The target was the small ribosomal subunit protein bS16 from Leptospira.

Target sequence: MVKIRLQRTGAKNNPHYRVVAADARSPRDGKFIDILGHYHPAEVKSQTVLDKEKILGWLSKGAQPTGTVLNLIKHEGIWAEYKQSLKK

Starting nanobody (VHH), numbered sequentially along the chain: QVQLVETGGGLVQPGGSLRLSCAASGFSFYLYEMGWARQVPGKGLEWVSYIDYESNTYYQDSVKGRFTISRDNAKSTVYLQMNSLKPEDTAVYYCATALDFRGGSPEFDSWGQGTQVTVSS

Folding the sequences together gives this model.
């Protein structure tokens, strides 16, 4: 099963996250299948970069976002677009 | 799947210059940190340079000021401009994707096939 989850990166005291597709059995901060975005929560001006097309593709294949990732993709409008695609 | 193809290696005299290119495909290149490592005869594998997804650049001390890494996201390509080459720079140079770069030196995940650089009179 594939998860869409955060992987912690970045320098000490300035954490950054990759949004990744990864096998559910892989360690959270270990090997991944693909990078789908970046998330910098500690910036004064928060920066979220998401590849919408890649995320929608993984969701359509049954990938499960973690709670934190789900909040990010809802905030960026990607979840609403995914749910709309299911109604067709 | 990640595919990386290096080109631009060759034979050059000391003090000369070479530009390496790494063509990437099979992944969302613009979201990845990328780098170069080299296999030096008798010394093993060592990192050379890496560039993050925002184009910030990092160099091993022995190449700082002589080598320049860059990327072109539109072409999914990483470059390494090597100036003031020394015999010590003779190696097989590999392009790679970064797995971890938090510890001050990068750890690489996927690799290209390598390109030979030879610096000799």
């Amino acid at each position: 099963m594939v998860k869409i989850r955060l992987q912690r990166t970045g320098a000490k005291n300035n954490p950054h996250y990759r949004v990744v597709a990864a096998d559910a059995r892989s360690p959270r901060d270990g090997k991944f299948i693909d990078i789908l975005g970046h998330y910098h929560p500690a910036e004064v001006k928060s920066q979220t970069v998401l590849d919408k097309e890649k995320i929608l593709g993984w969701l359509s294949k049954g990938a499960q976002p973690t709670g934190t990732v789900l909040n990010l993709i809802k905030h960026e409008g990607i979840w609403a677009e995914y749910k709309q695609s299911l109604k067709k | 799947q990640v595919q990386l193809v290096e080109t631009g290696g060759g034979l050059v005299q000391p003090g000369g210059s070479l530009r390496l290119s790494c063509a990437a495909s099979g992944f969302s290149f613009y979201l990845y940190e990328m780098g170069w490592a080299r296999q030096v005869p008798g010394k093993g594998l060592e990192w050379v340079s890496y560039i993050d997804y925002e184009s910030n650049t990092y160099y091993q001390d022995s190449v700082k000021g002589r080598f320049t890494i860059s990327r072109d996201n539109a072409k999914s390509t990483v470059y390494l401009q090597m100036n003031s080459l020394k015999p010590e720079d003779t190696a097989v140079y590999y392009c790679a994707t970064a797995l971890d770069f938090r510890g001050g030196s990068p750890e690489f995940d996927s690799w290209g096939q390598g390109t030979q650089v030879t610096v000799s009179s």

All structures and changes in binding described here were predicted by computation, and none was measured.

The first mutant combined Tyr53Ile in the binder's CDR2 with Leu99His in CDR3, and was predicted to bind more weakly than the starting design, which remained the baseline. Tyr53 had rested against target His38 and His40 and hydrogen-bonded to His40, while the backbone of Leu99 bonded to target Arg18. Isoleucine has no polar side-chain group to replace the tyrosine's, but the mutant could not be placed reliably on the target, and neither swap could be blamed alone.

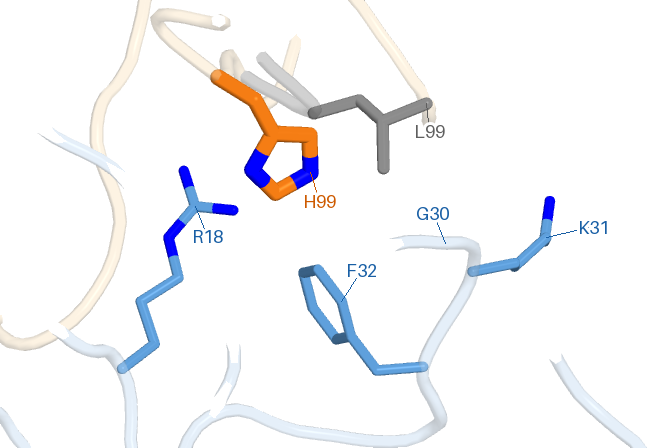
Leu99His laid onto the baseline's pose near target Arg18 and Phe32, with the old side chain gray, the new one orange and target residues blue. Each close-up shows one of several predicted models, with close polar atoms joined by dashes; a bond that most other predictions lack is treated as absent in the text.

Pairing Tyr32Glu in CDR1 with Leu99Tyr also reduced predicted binding. Binder Tyr32 had packed against target Phe32 and Ile35 and made hydrogen bonds to Asp34 and the Ile35 backbone. Glutamate would remove the ring and bring a negative charge toward Asp34. That explanation was tentative, since the binding mode was uncertain and position 99 had changed too.

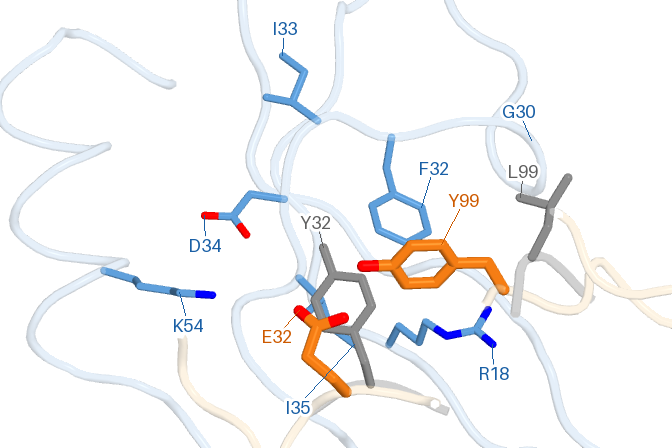
Tyr32Glu and Leu99Tyr, with target Arg18, Phe32, Asp34 and Ile35.

Arg102Leu, in CDR3, was predicted to be deleterious. The arginine had lain against target Thr9 and Gly10. A branched, nonpolar side chain may have suited that spot poorly, although no dependable model of the complex emerged to show why.

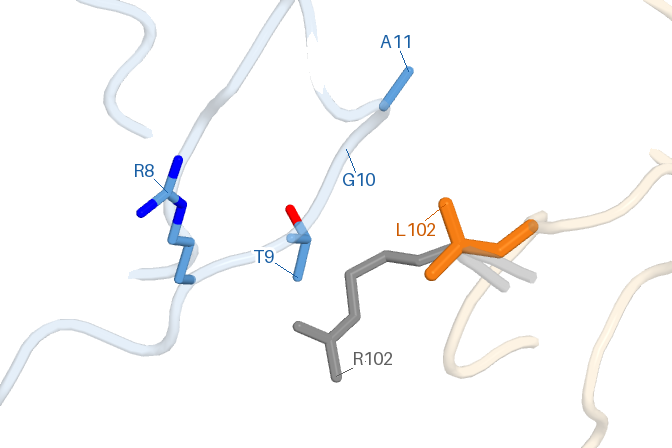
Arg102Leu beside target Thr9 and Gly10.

For Tyr32Leu, the predicted effect was negative. Leucine kept a hydrophobic side chain for target Phe32 and Ile35, but lacked tyrosine's flat ring and hydroxyl. Its placement was unresolved, and the result suggested that hydrophobicity alone was insufficient here.

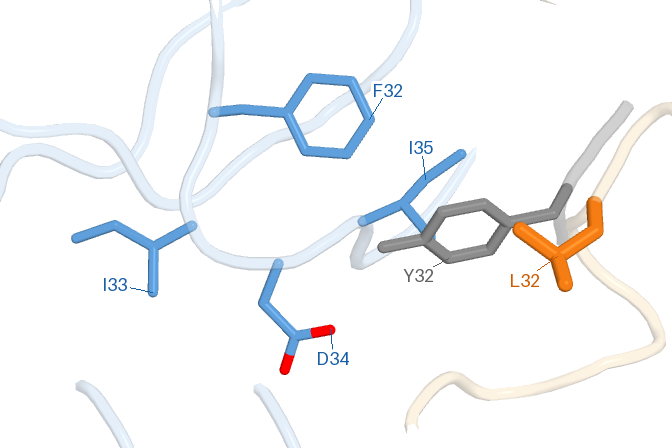
Tyr32Leu, with target Phe32, Asp34 and Ile35.

The Tyr53Gln mutant was predicted to bind more weakly. Glutamine can form hydrogen bonds, but offers no aromatic face to target His38 and His40. With no trustworthy structure to inspect, the need for a ring remained an inference.

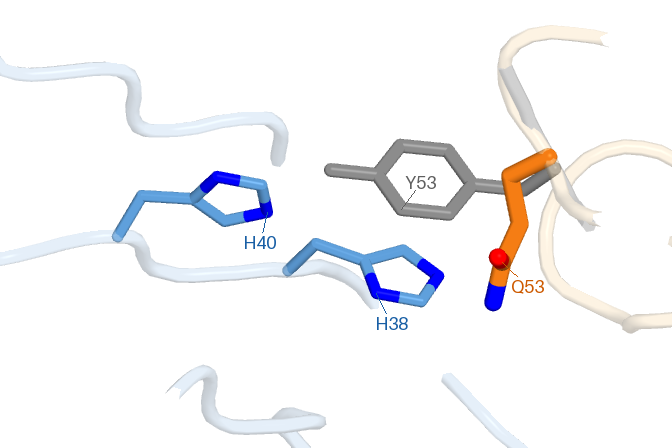
Tyr53Gln laid onto the baseline's pose, near target His38 and His40.

Ser28Thr, in CDR1, improved predicted binding and became the new baseline. Serine had only grazed target Asp34, Ile35, Asp51 and Lys54, whereas threonine hydrogen-bonded to Asp34 through both its side chain and its backbone. Threonine keeps the hydroxyl and adds a methyl group, which may have held the residue in a better orientation. Elsewhere, binder Arg102 lost its packing against target Thr9.

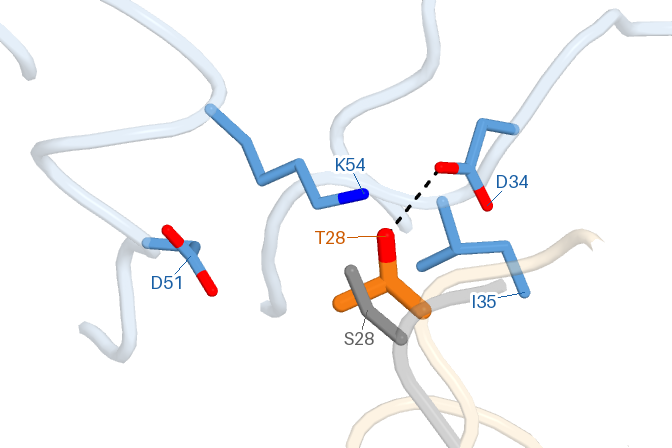
Ser28Thr among target Asp34, Ile35, Asp51 and Lys54.

Glu33Asp, also in CDR1, was predicted to be beneficial and was carried forward with Thr28. Glu33 had formed a salt bridge with target Arg18 in the starting design, but by now only brushed His16 and Arg18. The shorter aspartate made no lasting contact. Binder Arg102 gained a hydrogen bond to the target's Gly10 backbone, while binder Tyr53 stopped packing on His40 and the backbone of binder Ala98 lost a bond to Arg18. These mixed changes did not clearly explain the gain.

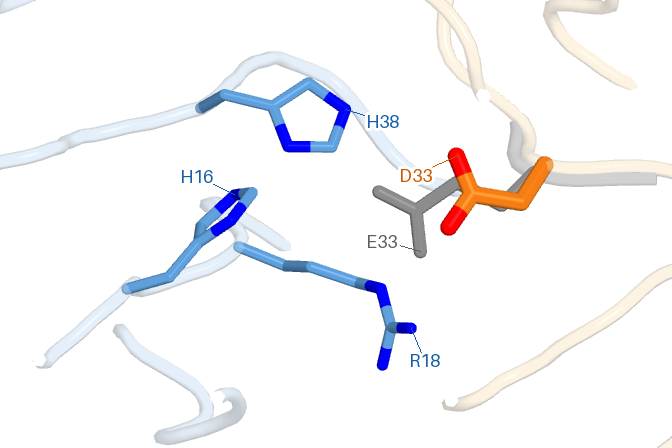
Glu33Asp, with target His16, Arg18 and His38.

With Asp100Leu in CDR3, predicted binding was essentially unchanged, so the baseline stood. The aspartate had scarcely reached target Gly10 and Arg18. Leucine packed against Thr9, but binder Arg102 lost its bond to Gly10. The two changes may have cancelled, or both may have mattered little.

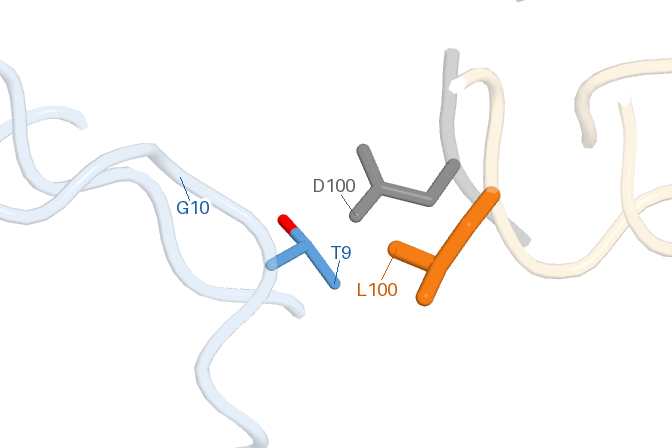
Asp100Leu next to target Thr9 and Gly10.

The CDR1 pair Phe27Tyr and Leu31Arg was predicted to bind much more weakly. Binder Phe27 had made only glancing contact with target Asp34. Leu31, however, had lain along the target strand from Ile35 to His38, with its backbone bonded to His38. Putting a long, charged side chain on that largely nonpolar stretch was the likelier cause, but the swaps were not separated and the mutant had no credible bound arrangement.

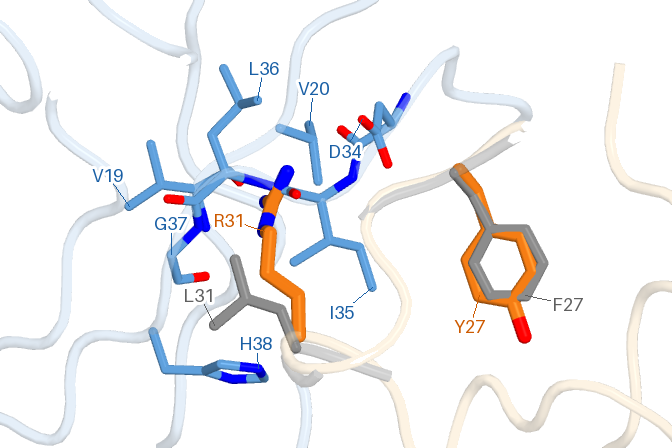
Phe27Tyr and Leu31Arg laid onto the baseline's pose, with target Asp34, Ile35, Leu36, Gly37 and His38.

Tyr32Phe had a strongly negative predicted effect. The binder's new ring still packed against target Phe32 and Ile35, and against Asp34 too, but the hydrogen bonds to Asp34 and the Ile35 backbone were gone. Gains elsewhere did not compensate: binder Thr28 packed on Lys54, Arg102 bonded to the Thr9 backbone, and Asp109 formed a salt bridge with Lys31. Because the swap removed only a hydroxyl, it pointed to that group as crucial, consistent with the glutamate and leucine results.

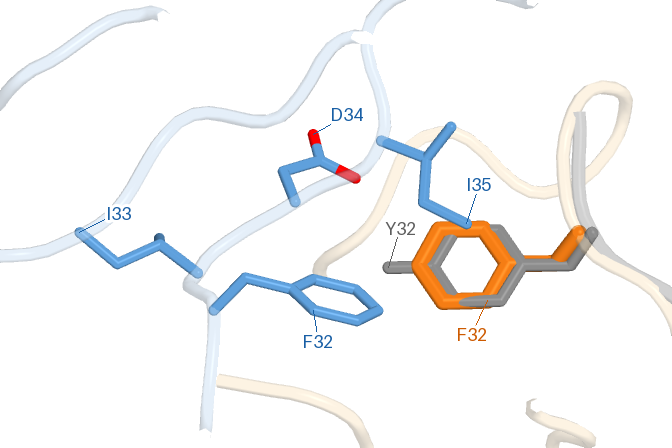
Tyr32Phe, with target Phe32, Asp34 and Ile35.

Predicted binding was greatly reduced by Tyr53Asn. In this baseline, the tyrosine packed against target His16 and His38 and hydrogen-bonded to His40. Asparagine was probably too small to span those histidines, though its position could not be established. As with glutamine, an amide did not stand in for tyrosine.

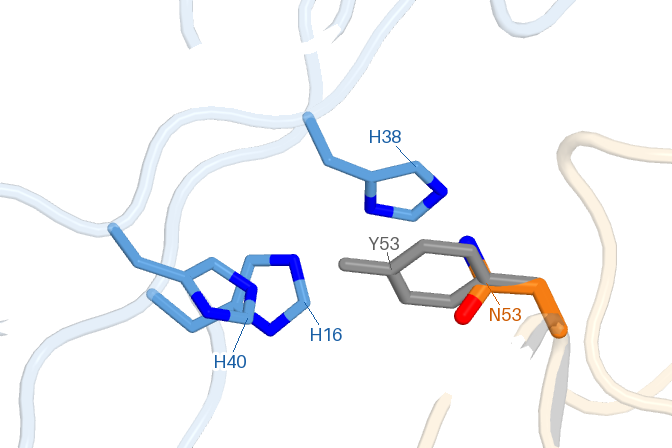
Tyr53Asn laid onto the baseline's pose, near target His16, His38 and His40.

Tyr32Trp was predicted to be highly deleterious. Tryptophan is aromatic and can donate a hydrogen bond, but it is bulkier and its donor sits in a different place. It presumably could not reproduce the hydroxyl's bonds to target Asp34 and Ile35, although the modelled complex was too uncertain to confirm this.

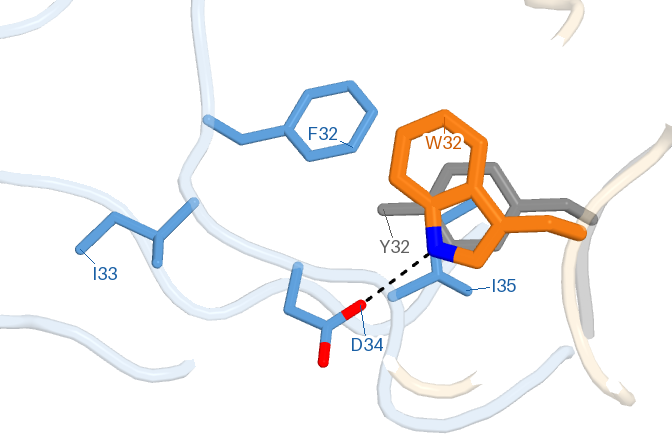
Tyr32Trp, with target Phe32, Asp34 and Ile35.

Arg102Ser was predicted to be roughly neutral and was not kept. Arginine had packed on target Gly10 and bonded to its backbone, while serine made no persistent contact. Those interactions therefore seemed dispensable. The earlier loss with leucine may have reflected leucine's own character, or the different baseline, more than the absence of arginine.

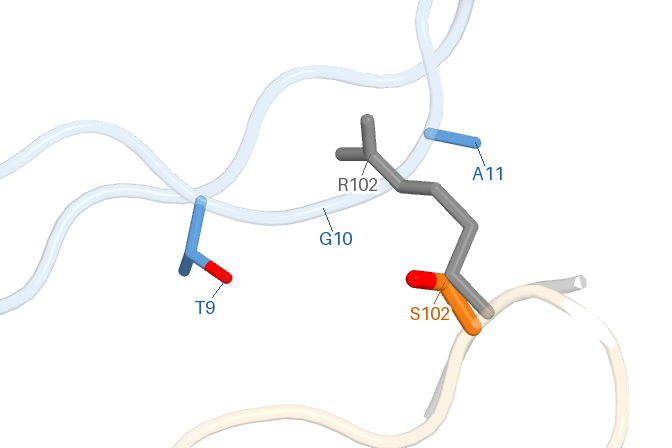
Arg102Ser beside target Thr9, Gly10 and Ala11.

Together, Leu31Asn and Tyr53Phe sharply reduced predicted binding. Asparagine put a polar group where leucine had covered the target's Ile35 to His38 stretch, and phenylalanine lacked the hydroxyl that could bond to His40. Either swap might have been responsible, and no reliable binding mode was found to help distinguish them.

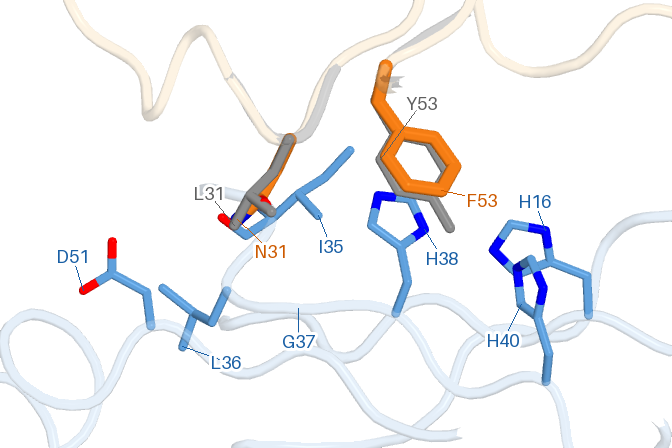
Leu31Asn and Tyr53Phe laid onto the baseline's pose, with target His16, Ile35, Leu36, His38 and His40.

The CDR2 pair Glu54Arg and Ser55Gly was predicted to bind more tightly, and both swaps entered the baseline. Neither original residue had engaged the target consistently. Arg54 packed against target His40, hydrogen-bonded to it and formed a salt bridge with Glu43, so the charge reversal plausibly suited this acidic neighbor. Gly55 made no stable contact, but may have helped the loop turn. The gain could be credited only to the pair.

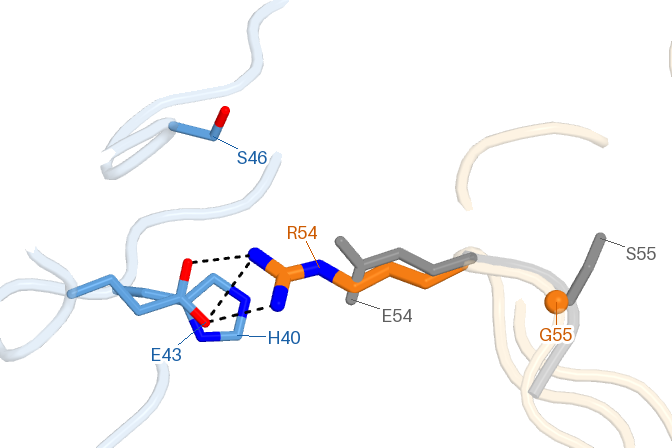
Glu54Arg and Ser55Gly, with target His40, Glu43 and Ser46.

Tyr53Glu was predicted to bind far more weakly and was discarded. The tyrosine had still packed against target His38 and bonded to His40. The mutant's placement was doubtful, but like glutamine and asparagine, glutamate offered polarity without a ring, which again appeared inadequate.

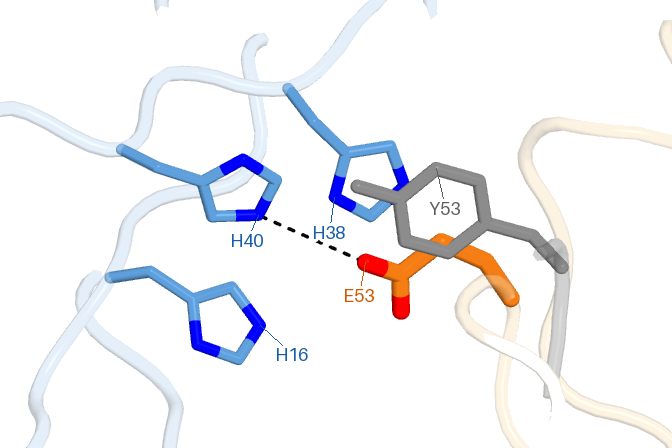
Tyr53Glu, with target His16, His38 and His40.

The best design overall carried Ser28Thr, Glu33Asp, Glu54Arg and Ser55Gly. Its interface was modelled with confidence, and it was predicted to bind much more tightly than the starting nanobody.

Final sequence: QVQLVETGGGLVQPGGSLRLSCAASGFTFYLYDMGWARQVPGKGLEWVSYIDYRGNTYYQDSVKGRFTISRDNAKSTVYLQMNSLKPEDTAVYYCATALDFRGGSPEFDSWGQGTQVTVSS

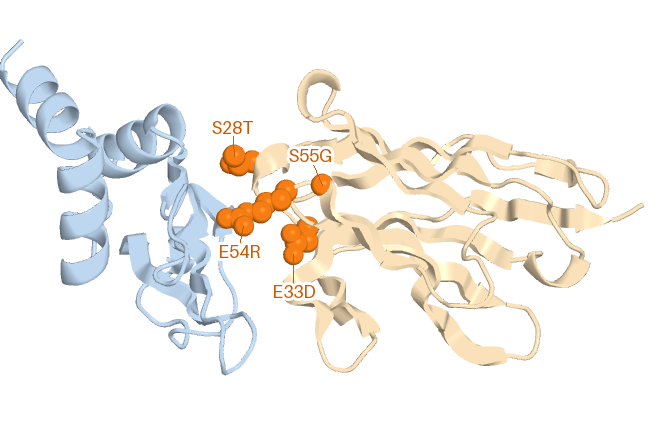
The whole final complex, with the target pale blue, the binder pale orange and side chains that differ from the start as orange spheres.

The predictions favored a binder anchored by CDR1 along the target strand from Asp34 to His38. Binder position 32 needed tyrosine, with its ring against target Phe32 and Ile35 and its hydroxyl placed for hydrogen bonding. Threonine was preferred to serine at 28, where it bonded to Asp34. Nonpolar Leu31 was worth keeping, although it was replaced only in double mutants. Tyr30, which contacted target Asp51, was never varied, and at 33 aspartate was favored over glutamate for unclear reasons.

In CDR2, the predictions favored tyrosine at 53 against target His38 and His40, followed by Arg54, reaching His40 and Glu43, together with Gly55. In CDR3, Leu99 bonded through its backbone to target Arg18 and packed on Phe32, while positions 100 and 102 each tolerated a swap without benefit. The changes to avoid were substitutes for Tyr32 or Tyr53, leucine at 102 and, less certainly, polar or charged residues at 31 and larger rings at 99.